The target is the helix-turn-helix of a DDE superfamily endonuclease from Paracoccus.

Target sequence: MSQERIFDRRRSASVARRGHVHAIDRDAFLRRWSLLMIASFSTREQCAVYFDVTYQTSCNWFDGLCRPYGDIVDHAVATLPRYAEIMQGR

Starting nanobody, numbered sequentially along the chain: EVQLVESGGGLVQPGGSLTLSCAASGSISSFASVAWYRQAPGKKRELVAGINSNGTTSYMDSVKGRFTISRDNAKNSVYLQMNSLRAEDTAVYYCAARLRYYLGYTYWGQGTLVTVSS

Folding the sequences together gives this model.
Amino acid sequence: MSQERIFDRRRSASVARRGHVHAIDRDAFLRRWSLLMIASFSTREQCAVYFDVTYQTSCNWFDGLCRPYGDIVDHAVATLPRYAEIMQGR
Amino acid sequence: EVQLVESGGGLVQPGGSLTLSCAASGSISSFASVAWYRQAPGKKRELVAGINSNGTTSYMDSVKGRFTISRDNAKNSVYLQMNSLRAEDTAVYYCAARLRYYLGYTYWGQGTLVTVSS
Repeated sequence: MSQERIFDRRRSASVARRGHVHAIDRDAFLRRWSLLMIASFSTREQCAVYFDVTYQTSCNWFDGLCRPYGDIVDHAVATLPRYAEIMQGR
Repeated sequence: EVQLVESGGGLVQPGGSLTLSCAASGSISSFASVAWYRQAPGKKRELVAGINSNGTTSYMDSVKGRFTISRDNAKNSVYLQMNSLRAEDTAVYYCAARLRYYLGYTYWGQGTLVTVSS
């Protein structure tokens, strides 16, 4: 029991939980990308306009059904304020 | 060098209509996306409408059904048709564009004043 109190500080220091920072989980990526889109744009249309993609692509992102290409991710990293929080657990 | 030129602002009565235009000058022949923003005195700038290269449009809730954004690729121009204008639509309207080859950079026009007053 006392060792678990010591690990409470580890728990706080490991806010990047369960190794999501270090694990590849493509379904989790789709969920995080969907959350980022919802947090960043008021409508699916606004997202489609912002990234210059089709409305259907924006819908698929919102619904967690497809991945963005790497150039879209690169743009999102550079411009969306909540990218680090949502995609990287920061 | 790319410049954006807005035109079409002016004084109009409530219920009236105006058409704003945004034309790119210089060597650029196409936009990736274009949006209209507006800023009233003492207010934050807000996104009004946008259109991208495949014709997808977006609108803020308060203008939906009254404003229509369109583009004419041959003229490298974007238009905002504003119908059923209200006093709260009074603002300086800005065109903002992202070009296909200049990701992450936004070009801004100088703005055109729209005043809706009885």

Nothing here has been measured in a lab: every structure and every effect on binding is a model's prediction.

The first variant makes three substitutions in the binder: S33E, S53D and N54S. S33 in CDR1 rests against target V49, while in CDR2, S53 hydrogen-bonds to target D52 and N54 to the backbone of target V53. Should the binder carry all three, its affinity is predicted to fall steeply, and no reliable bound arrangement emerges. Two new carboxylates near the target's acidic D52 could be repelled, though no single substitution can be blamed.

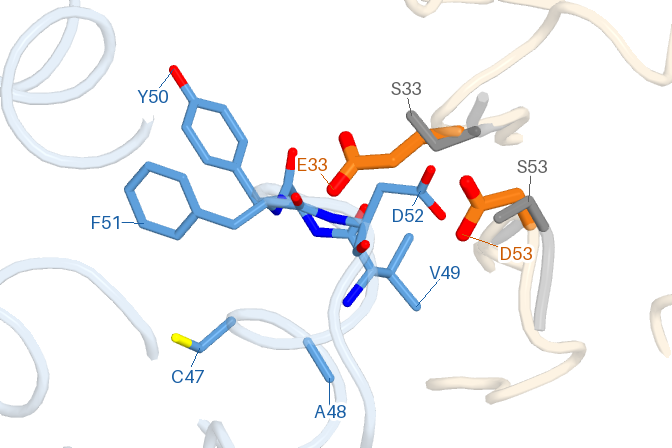
S33E and S53D overlaid on the parent's pose near target V49, Y50 and D52, with old side chains gray, new ones orange and target residues blue. Here and below, any dashes link polar atoms that lie close in one sampled model; the text counts only contacts that most of the models share.

Next, A32H and T57R replace a CDR1 alanine that packs against target D52 and a CDR2 threonine that grazes target E45 and V49. Taken together, they appear to strongly disfavor binding in the model, which cannot place the binder with confidence. Histidine may be too bulky for the alanine's spot, or arginine may disturb CDR2.

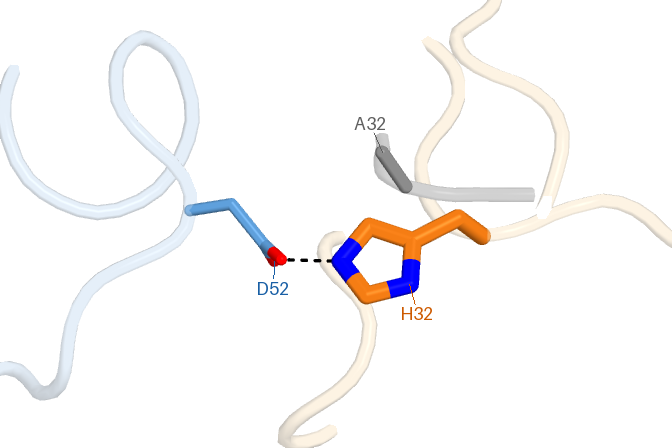
A32H beside target D52.

N52F, S53N and S58L all fall in CDR2. N52 hydrogen-bonds to the backbone of target A48 and V53, S53 bonds to target D52, and S58 lies against target E45 and Q46. Versus the parent (the best design so far, here the starting one), this variant is predicted to bind far worse. Its position on the target is uncertain. Phenylalanine cannot make asparagine's side-chain hydrogen bonds, which is one plausible cause.

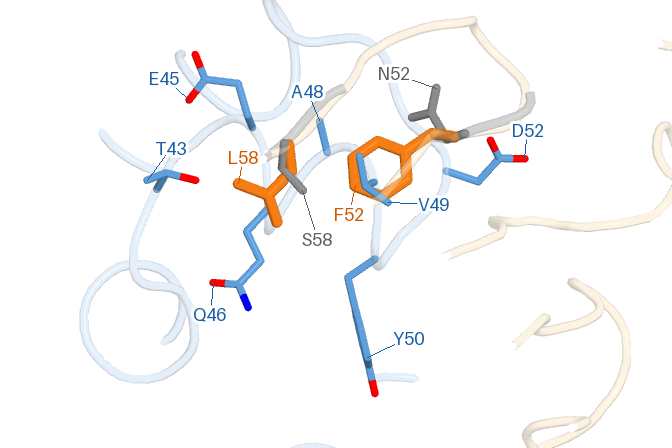
N52F and S58L overlaid on the parent's pose near target E45, Q46, A48, V49 and D52.

Another variant pairs S58L with I51V, at a CDR2 residue that only brushes target V49. The pair renders the binder less sticky in the prediction. Both new residues touch what the old ones did, and binder N54 gains contact with target T54. However, S33 loses target V49, framework L47 loses target Q46, and R98 in CDR3 loses its hydrogen bond to target H75, suggesting a looser fit overall.

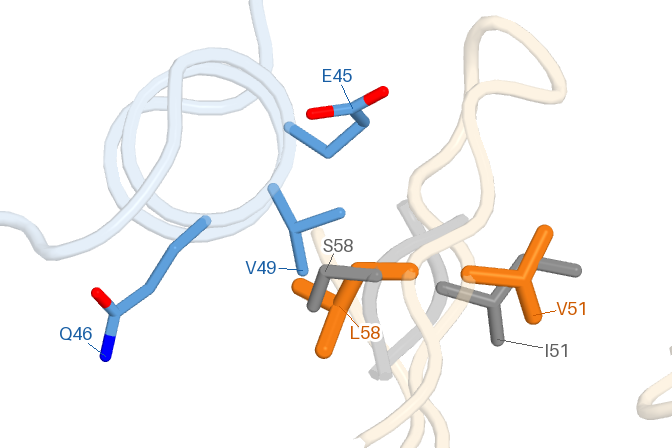
S58L and I51V with target E45, Q46 and V49.

N52K changes only the asparagine that bonds to the target's backbone while nestling against target V49 and D52. Introducing it sharply decreases predicted affinity and leaves no dependable pose. A short amide can both donate and accept hydrogen bonds, whereas lysine is longer and only donates, so it probably cannot reproduce that grip.

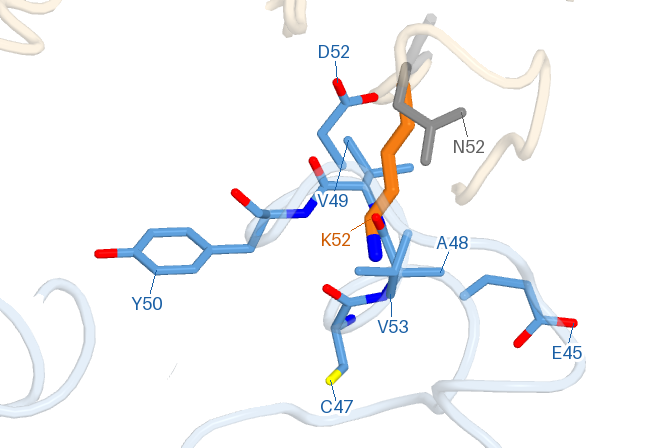
N52K overlaid on the parent's pose near target A48, V49, D52 and V53.

Still working from the starting design, the next variant carries T56V and Y101F. T56 in CDR2 touches target V49, and Y101 in CDR3 has no lasting contact. The predicted affinity is an improvement, and this variant becomes the parent. V56 packs against target E45, A48, V49 and Y55, although binder N54 gives up its bond to target V53. F101 remains unengaged. Trading threonine's hydroxyl for a methyl likely suits this largely nonpolar patch, but this variant alone cannot separate the two substitutions.

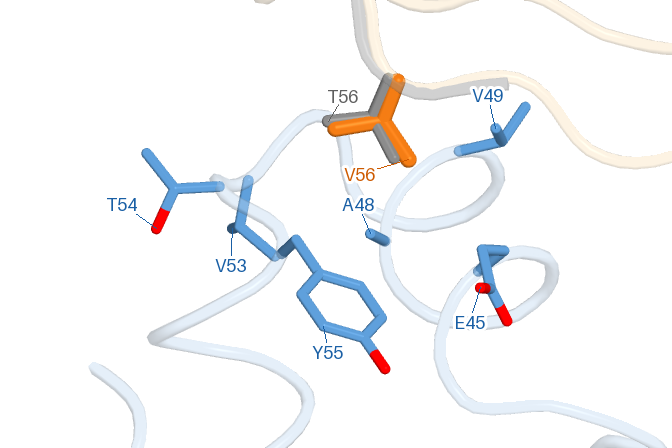
T56V among target E45, A48, V49 and Y55.

V56K puts a lysine in place of that valine and its contacts with target E45, A48, V49 and Y55. Should the binder carry it, affinity is expected to drop a long way. K56 only skims target V49, and the binder shifts. Its Y37 and L47 find target Y50 and F41 respectively, but N52 loses both bonds to the target backbone and L103 leaves target H75. Even with target E45 nearby, the site seems to prefer compact nonpolar packing to a positive charge.

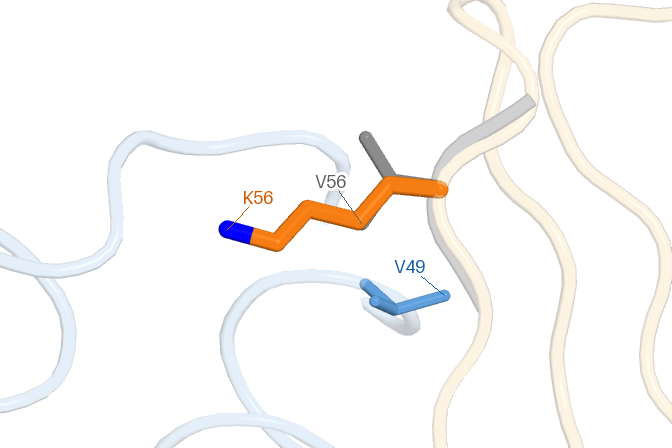
V56K near target V49, with the parent overlaid on the variant's pose.

S58L now comes alone, replacing the serine beside target E45 and Q46. Taken on its own, it appears to disfavor binding in the model. Leucine keeps both neighbors and adds target V49, so touching more of the target need not help. A large, greasy side chain may be a poor partner for two polar residues that prefer to stay hydrated.

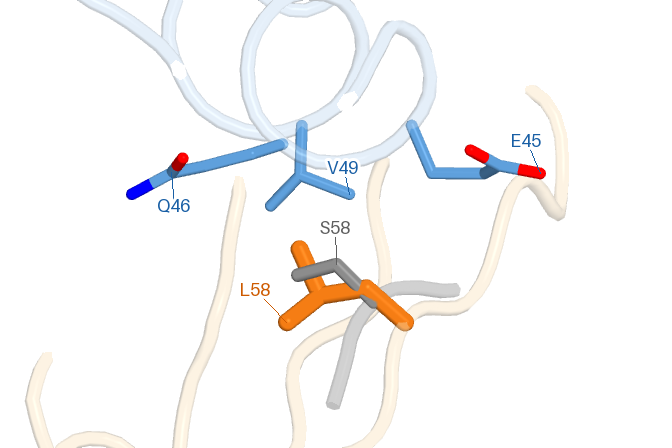
S58L with target E45, Q46 and V49.

In CDR3, L103D replaces a leucine that leans on target H75. Versus the parent, the variant is computed to bind much worse, with no trustworthy pose to inspect. A likely explanation is that aspartate offers the histidine ring little nonpolar surface and is costly to pull out of water.

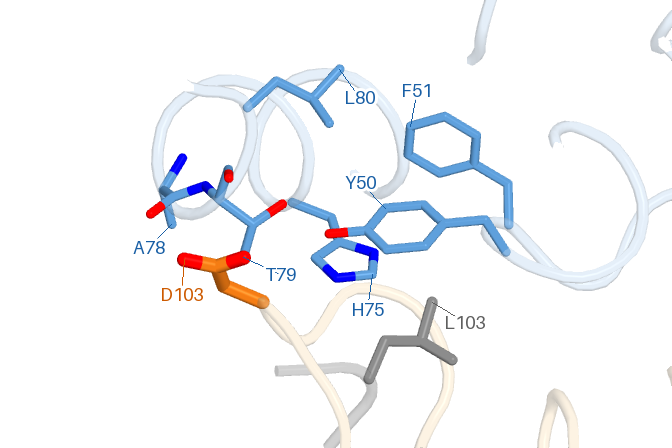
L103D overlaid on the parent's pose near target Y50, F51, H75, A78 and T79.

N54Q lengthens a CDR2 side chain that, in this parent, rests on target T54. The substitution leaves the modelled binder about as sticky as before, and it is not kept. Q54 touches both V53 and T54 of the target, while binder V56 loses target Y55. The gain and the loss may simply cancel.

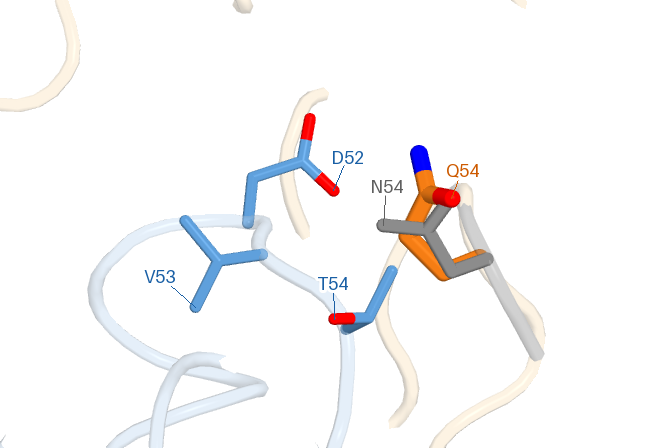
N54Q beside target D52, V53 and T54.

V56T and S58L together alter the valine that reaches target Y55 and the serine next to target E45 and Q46. Introducing them greatly decreases predicted affinity. T56 holds on to target E45, A48 and V49 but loses Y55, and L58 again adds target V49. Since S58L alone costs less in the same parent, the comparison supports valine over threonine at position 56.

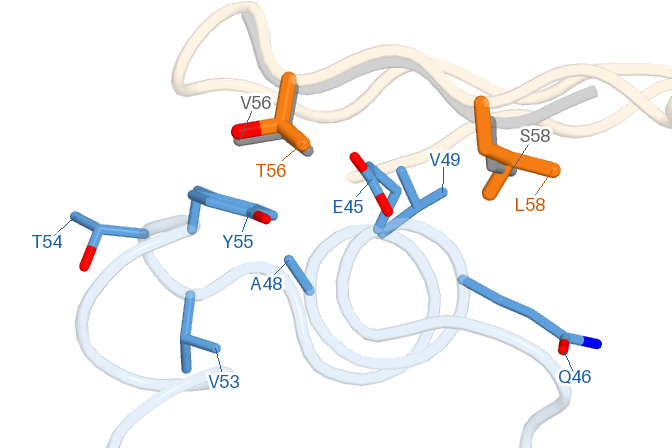
V56T and S58L with target E45, Q46, A48, V49 and Y55.

Back in CDR1, S33V replaces the serine that sits against target V49. The forecast for affinity is a gain over the parent, so V33 is carried forward. Its partner is still target V49, and the benefit probably lies in the quality of that contact: two valines can bury nonpolar surface together without trapping a hydroxyl.

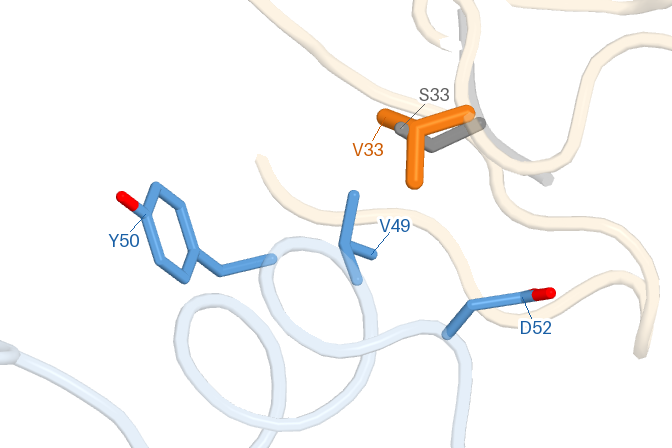
S33V with target V49, Y50 and D52.

L99E puts a charge at a CDR3 position with no consistent target contact. Should the binder carry it, its affinity is predicted to hold roughly steady, and the parent stays as it is. Glutamate finds no partner on the target either, which may be why such a large chemical change matters so little.

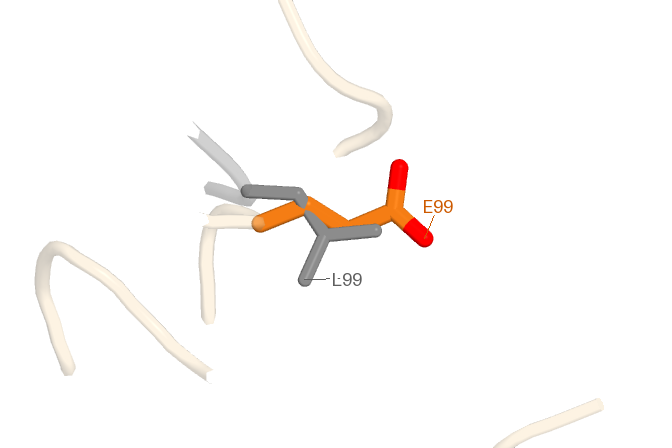
L99E, with no target residue close enough to draw.

Y102G strips the ring from another CDR3 residue that has no regular partner on the target. By itself, it appears to weaken modelled binding and is set aside. Glycine makes no steady contact here, and binder R100 loses the salt bridge it had with target D52. The effect looks indirect, perhaps through a change in the loop's shape or flexibility.

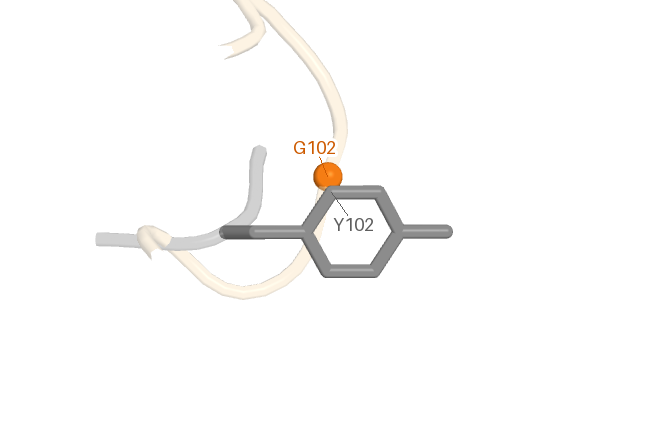
Y102G, with no target residue within drawing range.

The next variant combines N52W, N54Q and L103Y. In the parent, N52 bonds to the backbone of target A48 and V53, N54 touches target T54, and L103 now only grazes target H75. Versus that parent, it is expected to bind far worse, and the model settles on no clear complex. N54Q was about neutral earlier, so suspicion falls on the aromatics, especially since tryptophan removes the amide at position 52.

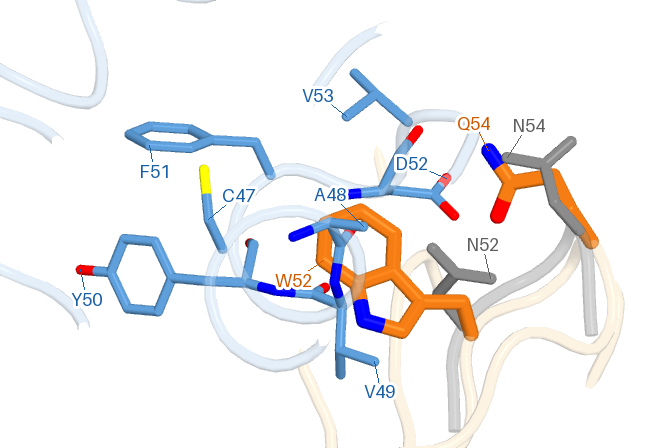
N52W and N54Q overlaid on the parent's pose near target A48, V49, D52 and V53.

N52S shortens that same backbone-bonding residue, alongside S58L next to target E45 and Q46, and F101G at a position without steady contact. The trio renders the binder much less sticky in the prediction, with no convincing pose. Serine may be too short to span the asparagine's two bonds, though S58L carries its own penalty and glycine could loosen CDR3.

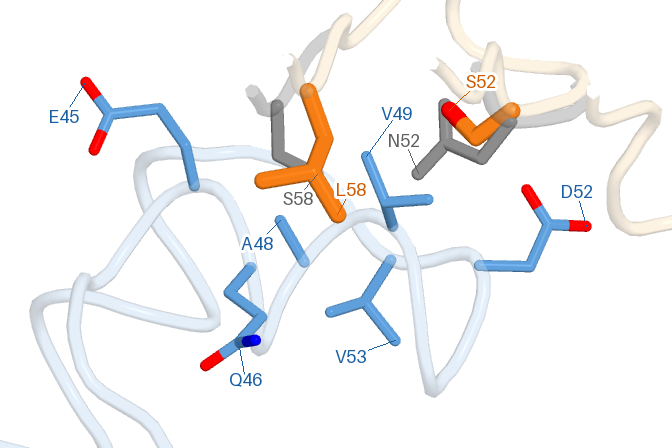
N52S and S58L with target E45, Q46, A48, V49 and V53.

A32M and V33K enlarge the CDR1 neighbors that pack against target D52 and V49 respectively. Introducing them decreases computed affinity. M32 has no stable contact, and K33 trades target V49 for Y50, packing against it and bonding to its backbone. Meanwhile binder R98 loses its own bond to that backbone, and R100 loses its salt bridge to target D52. The longer side chains may be displacing useful CDR3 interactions.

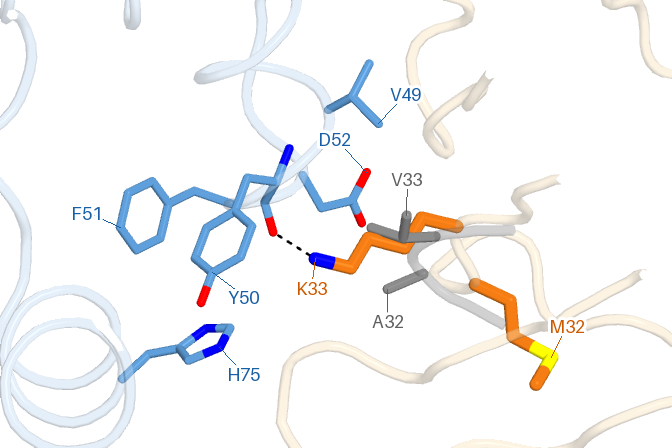
V33K and A32M near target V49, Y50, D52 and H75.

I28L in CDR1 arrives with L99E and Y102G in CDR3, and none of the three old residues touches the target steadily. The call on predicted affinity is an improvement over the parent, and all three are kept. L28 and E99 make no lasting contact, but the backbone of G102 now hydrogen-bonds to target H75. Binder R100 exchanges its salt bridge for packing against target D52 and bonds to the backbone of target F51 and D52. Alone, L99E was about neutral and Y102G unfavorable, so the combination may let CDR3 settle differently. The contacts do not explain what I28L contributes.

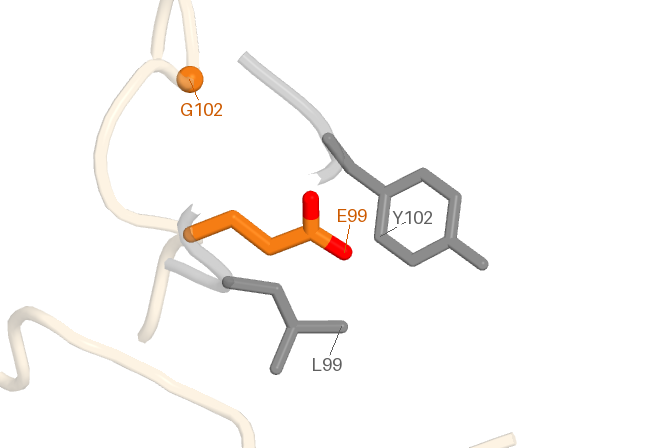
Y102G and L99E, with the parent overlaid on the variant's pose and no target residue near enough to draw.

That variant is the best overall. It carries I28L, S33V, T56V, L99E, Y101F and Y102G, and is predicted to bind far better than the starting nanobody, through a confidently modelled interface.

Final sequence: EVQLVESGGGLVQPGGSLTLSCAASGSLSSFAVVAWYRQAPGKKRELVAGINSNGVTSYMDSVKGRFTISRDNAKNSVYLQMNSLRAEDTAVYYCAARERFGLGYTYWGQGTLVTVSS

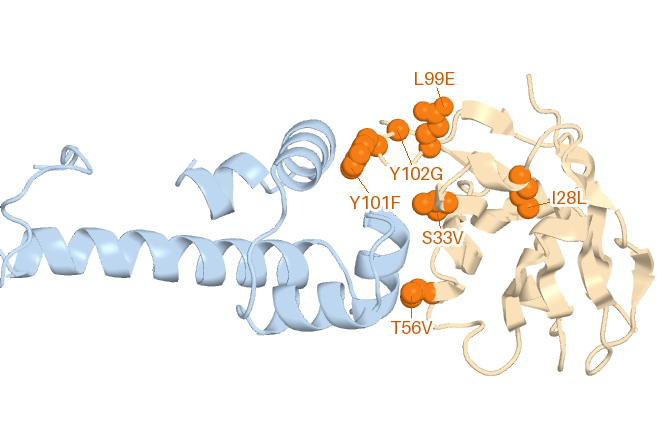
The final complex, with the target pale blue, the binder pale orange and the side chains that differ from the start as orange spheres.

The predictions favor a binder that combines hydrogen bonds to this target's backbone with compact nonpolar packing around its V49. In CDR2, that means asparagine at 52 to bond with target A48 and V53, serine at 53 to bond with target D52, and a small polar serine at 58 beside target E45 and Q46. Valines at binder positions 33 and 56 supply the packing, with a small alanine at 32 against target D52. Binder position 54 accepts either asparagine or glutamine.

In CDR3, the favored arrangement has R98 and R100 bonding to the target backbone from Y50 to D52, F101 lying against target D71 and H75, and G102 bonding to target H75. That glycine is favored only in company with I28L and L99E among the variants tried, so loop substitutions are best judged in context.

The predictions argue against lysine at binder positions 52 or 56, leucine at 58 and aspartate at 103. Every variant that replaces N52 fares much worse. With less certainty, because the substitutions came in groups, they also discourage acidic residues facing target D52 and long side chains at binder positions 32 and 33.